Biochemist: The target is a DUF371 domain-containing protein from the TACK group: MEATEVISANGHTNIQATHRTTLEITEDANLSKNGDCIIAVSASKALTDLDSKFKKLLQRENAKLTILIQAGEVAEVVNAFGSSRLILTHPRDMVIRKSEYICKRTLAIKADKAALDLSRKLVNKMKDPKQEVKITLTVRA

The starting binder is a nanobody: QLQLVESGGGLVQAGGSMRLSCAASRNIIFFAMGWHRQAPGKQRELVAKILTDFPTYADSVKGRFTISRDNTKNTVYLQMNSLKVEDTAVYYCAAYDLVTKQDYWGQGTQVTVSS

Where does it sit?

Structural biologist: The structures and binding effects here are all predictions, not measurements. Numbering runs sequentially along each chain, without an antibody scheme. The site is mostly strand surface. Binder F30 in CDR1 rests on target T66, L68 and T138, binder residues 51 to 54 in CDR2 engage target Q70, G72 through A75, and K134, and binder L98 and V99 in CDR3 meet target L68 and V77, respectively.

Biochemist: Does M33D/F54R gain or lose affinity against the start?

Structural biologist: It loses predicted affinity. Binder M33 in CDR1 has no consistent target contact, while F54 lies against the target's G72–E73 loop. The doubly substituted nanobody cannot be placed reliably, and neither new charge can be singled out. The start remains the incumbent.

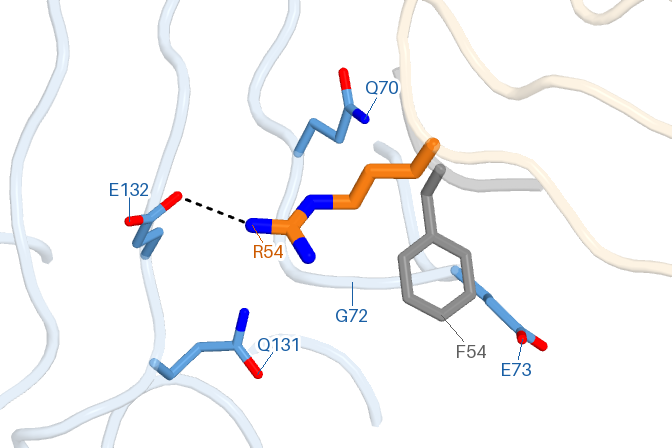
F54R near target Q70, G72 and E73, with the old side chain gray, the new one orange and target residues blue. These views use one predicted model apiece and draw its polar contacts as dashes; the description keeps to bonds found in a majority of the models.

Biochemist: What affinity change is expected for V99A?

Structural biologist: A predicted decrease. Valine touches target V77, and alanine leaves the binding arrangement uncertain. Its lone methyl may be too short to keep that contact.

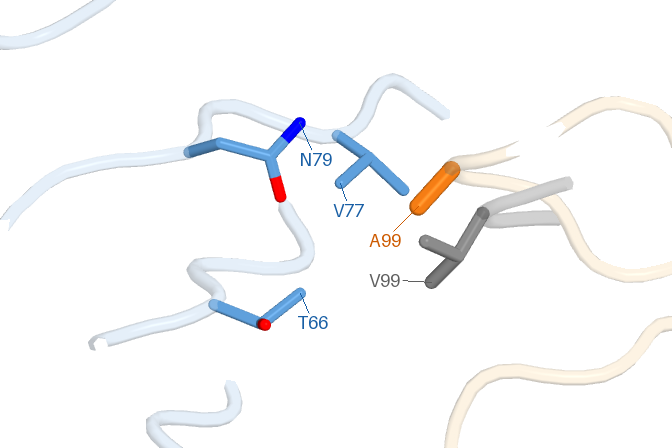
V99A near target T66, V77 and N79.

Biochemist: Is the target bound less tightly after F30L?

Structural biologist: No, more tightly in the prediction, so this variant becomes the incumbent. Leucine meets the same target residues as phenylalanine: T66, L68 and T138. A smaller aliphatic group may fit their methyl groups better than a flat ring, though the contacts alone don't explain the gain.

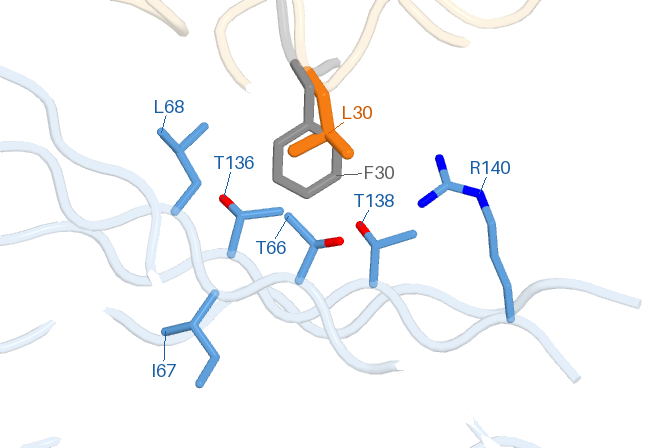
F30L near target T66, L68 and T138.

Biochemist: Compared with that incumbent, does L30T/L98I improve binding?

Structural biologist: No, modelled binding declines sharply. Both binder leucines touch target L68, and the variant has no dependable placement. Shortening one and moving the other's branch toward the backbone may spoil that shared packing, but their effects are not separated.

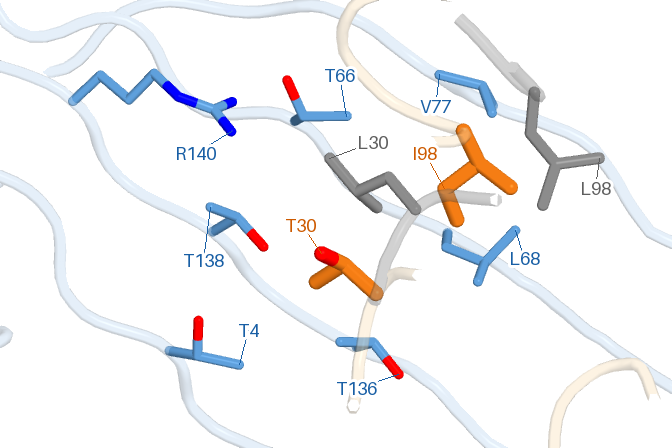
L30T/L98I near target T66, L68, V77 and T138.

Biochemist: Is V99L a stronger binder?

Structural biologist: No, it is predicted to be much weaker. In this incumbent, binder V99 only grazes target T66, V77 and N79, yet leucine leaves the complex poorly defined. Such light contacts don't account for so large a loss.

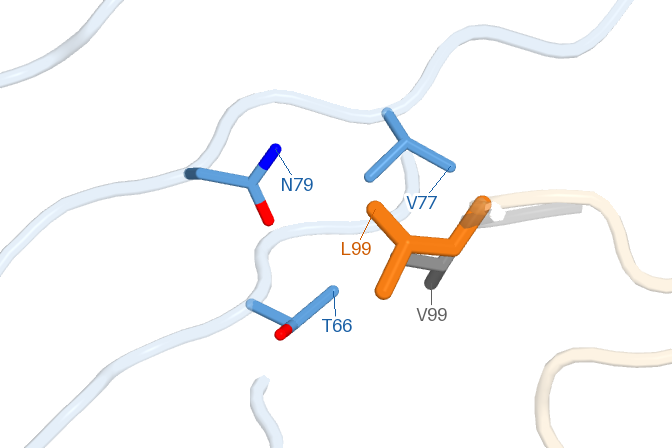
V99L near target T66, V77 and N79.

Biochemist: Does binding rise after L30Q?

Structural biologist: No, computed binding falls steeply, and no trustworthy arrangement emerges. Leucine covers target T66, L68 and T138. Glutamine's amide would probably have to shed water there without gaining good hydrogen bonds.

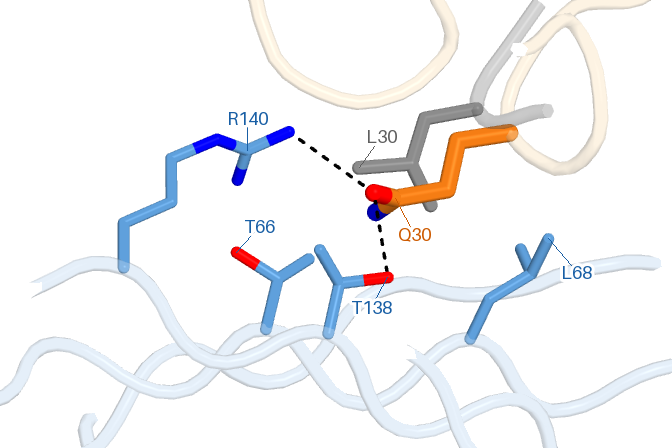
L30Q near target T66, L68 and T138.

Biochemist: Does L30M/F54R gain or lose affinity?

Structural biologist: It loses a great deal of predicted affinity. It alters the packing on both the target's L68 patch and its G72–E73 loop, and the new contacts are uncertain. F54R appears in another losing pair, but is isolated in neither.

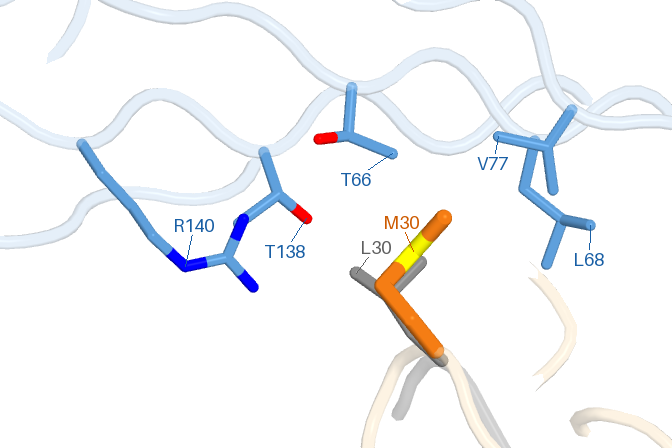
L30M near target T66, L68 and T138.

Biochemist: What change is expected for Y96K/Q102K?

Structural biologist: An increase in predicted affinity, so both lysines join L30 in the incumbent. Neither CDR3 position contacts the target consistently, before or after. Longer-range electrostatics or altered loop shape might contribute, but the contacts offer no explanation, and neither substitution earns individual credit.

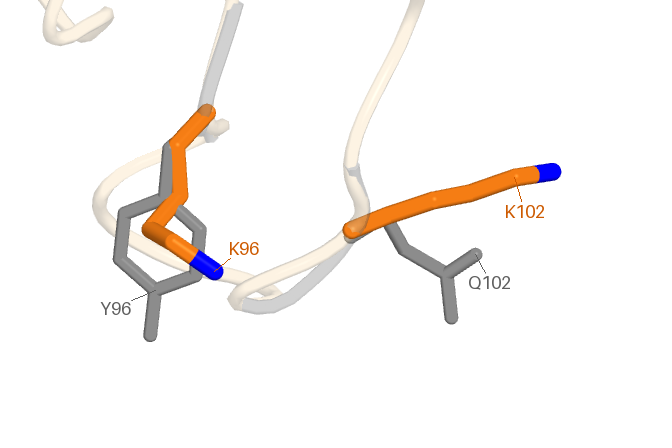
Y96K/Q102K, with no target residue close enough to be drawn.

Biochemist: Is the target held less tightly after L51N/T52L?

Structural biologist: Yes, far less tightly, as modelled. Binder L51 lies against target Q70, E73 and A75, and binder T52 hydrogen-bonds to target Q70. The variant finds no convincing position. Asparagine may sacrifice nonpolar packing, leucine may crowd the site, or both.

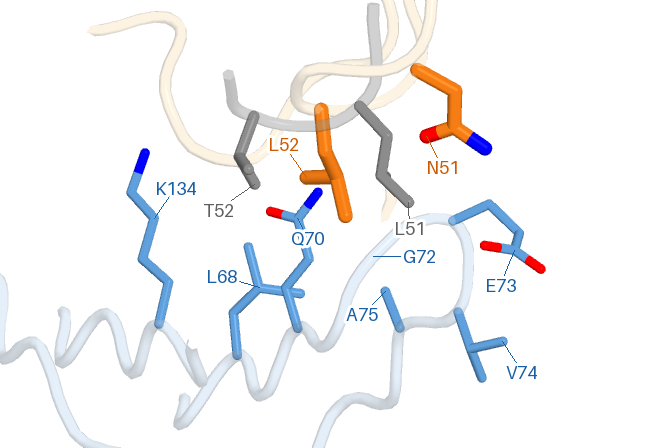
L51N/T52L near target L68, Q70, E73 and A75.

Biochemist: Does V99Y improve on the incumbent?

Structural biologist: No, predicted binding declines. Where valine only brushes the surface, tyrosine presses against target V77 and N79 and hydrogen-bonds to target D112. Those added contacts don't explain a loss; accommodating the ring may cost more than they return.

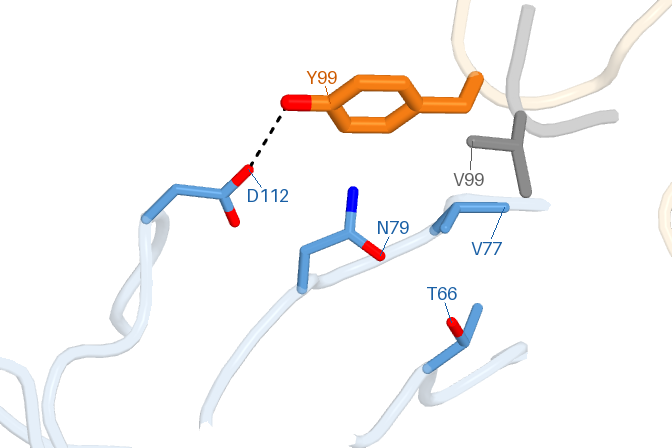
V99Y near target V77, N79 and D112.

Biochemist: Is D53K a stronger binder?

Structural biologist: No, it is expected to be far weaker. Binder D53 forms a salt bridge with target K134. The variant's placement is unreliable, but reversing the charge would plausibly turn that attraction into repulsion.

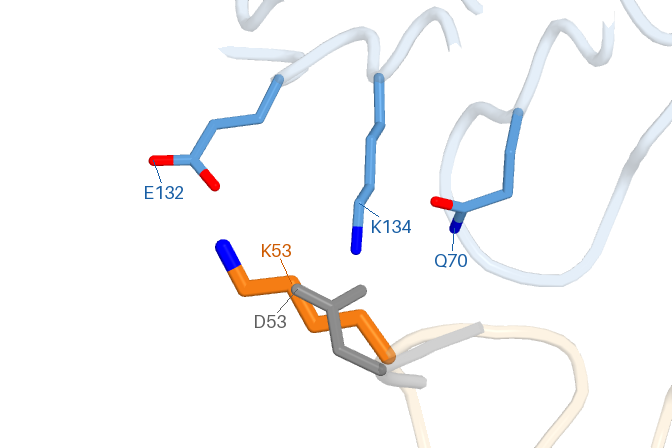
D53K laid onto the earlier design's pose, near target Q70, E132 and K134.

Biochemist: Does binding rise with F54V?

Structural biologist: No, it falls in the prediction. Phenylalanine covers target G72 and E73, whereas valine just skims target Q70 and G72. Glycine leaves its backbone accessible to a broad ring, and valine probably lacks the reach to cover it.

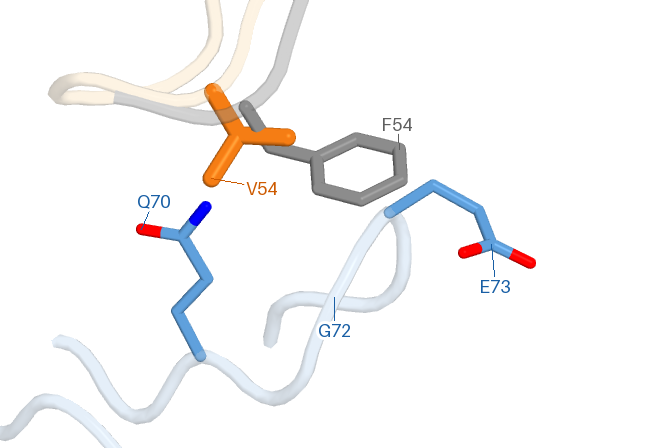
F54V near target Q70, G72 and E73.

Biochemist: Does T52V gain or lose affinity?

Structural biologist: It gains predicted affinity and is carried into the incumbent. Replacing threonine's hydroxyl with a methyl removes the hydrogen bond to target Q70, but keeps the packing there and adds target L68. Extra nonpolar contact at nearly the same size seems worth more than a hydrogen bond that competes with water.

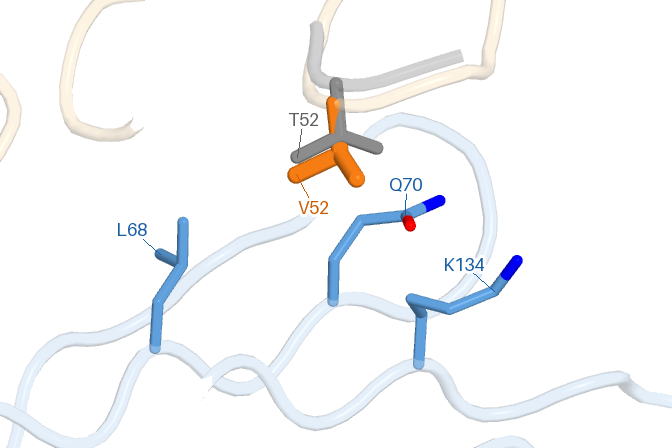
T52V near target L68, Q70 and K134.

Biochemist: What is the expected change for L30T/D53S?

Structural biologist: A large computed decrease. In the incumbent, binder L30 rests on target T66 and L68, and binder D53 pairs with target K134 despite the nearby negative charge of target E132. The variant has no well-defined complex. It probably weakens the packing and loses the salt bridge, with each one's share unknown.

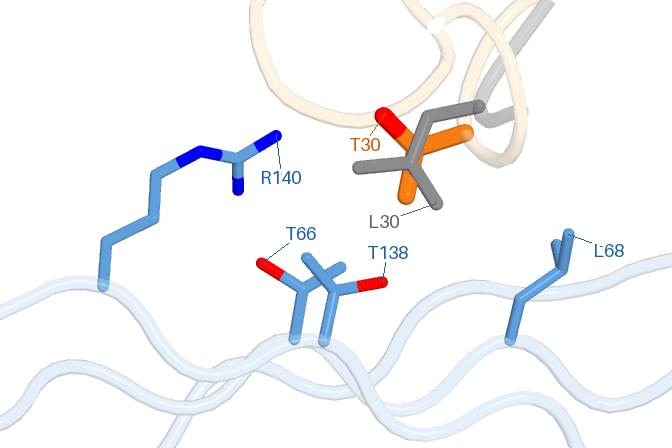
L30T near target T66, L68 and T138.

Biochemist: Is the target bound less tightly after V99I?

Structural biologist: Yes, less tightly in the model. Both side chains sit against target V77, so the contacts don't reveal why. Given the alanine, leucine and tyrosine variants, this position appears sensitive to size and shape.

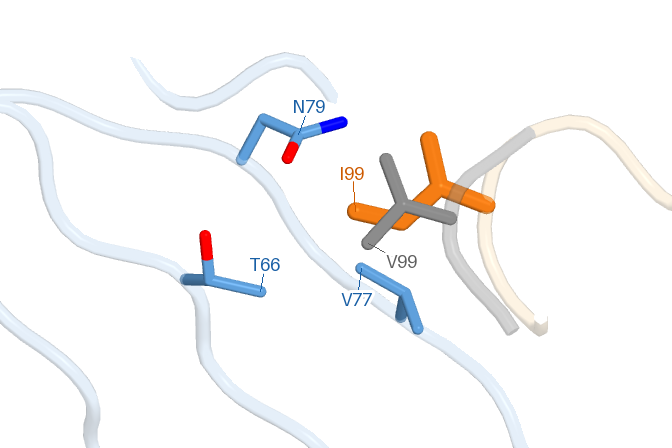
V99I near target T66, V77 and N79.

Biochemist: Does F54K improve binding over the incumbent?

Structural biologist: No, predicted binding declines greatly. The ring's packing on target G72 and E73 gives way to glancing contact with those residues and target Q70. Any attraction between lysine and the glutamate apparently fails to replace the aromatic surface.

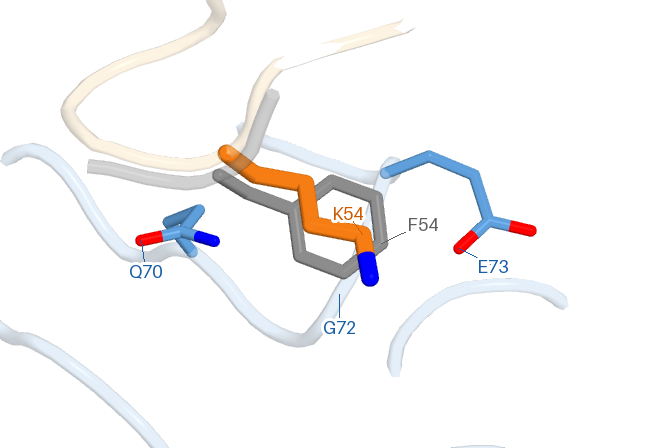
F54K near target Q70, G72 and E73.

Biochemist: Which design is best overall?

Structural biologist: The one carrying F30L/T52V/Y96K/Q102K, predicted to bind far better than the start, with a confidently modelled interface: QLQLVESGGGLVQAGGSMRLSCAASRNIILFAMGWHRQAPGKQRELVAKILVDFPTYADSVKGRFTISRDNTKNTVYLQMNSLKVEDTAVYYCAAKDLVTKKDYWGQGTQVTVSS

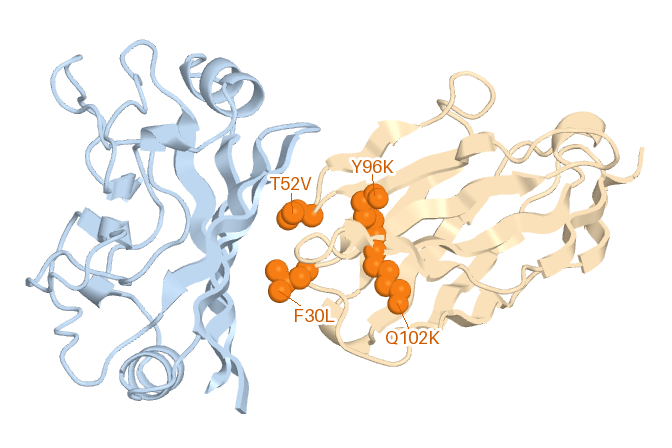
The whole final complex, with the target pale blue, the binder pale orange and side chains that differ from the start as orange spheres.

Biochemist: What does this target want from a binder?

Structural biologist: The predictions favor closely fitted aliphatic side chains around target L68, supplied by binder L30, V52 and L98, and valine at binder 99 against target V77. They also favor aspartate at binder 53 for target K134 and phenylalanine at binder 54 over target G72 and E73. Binder L51 covers target Q70 and E73 through A75, and binder I29 touches target T4, although no variant isolates either of these binder residues or L98. The lysines at binder 96 and 102 are favored as a pair, without steady contact.

The predictions disfavor a polar side chain at binder 30, charge reversal at 53, a small or charged replacement at 54, and shrinking or enlarging the valine at 99, even when that adds a hydrogen bond.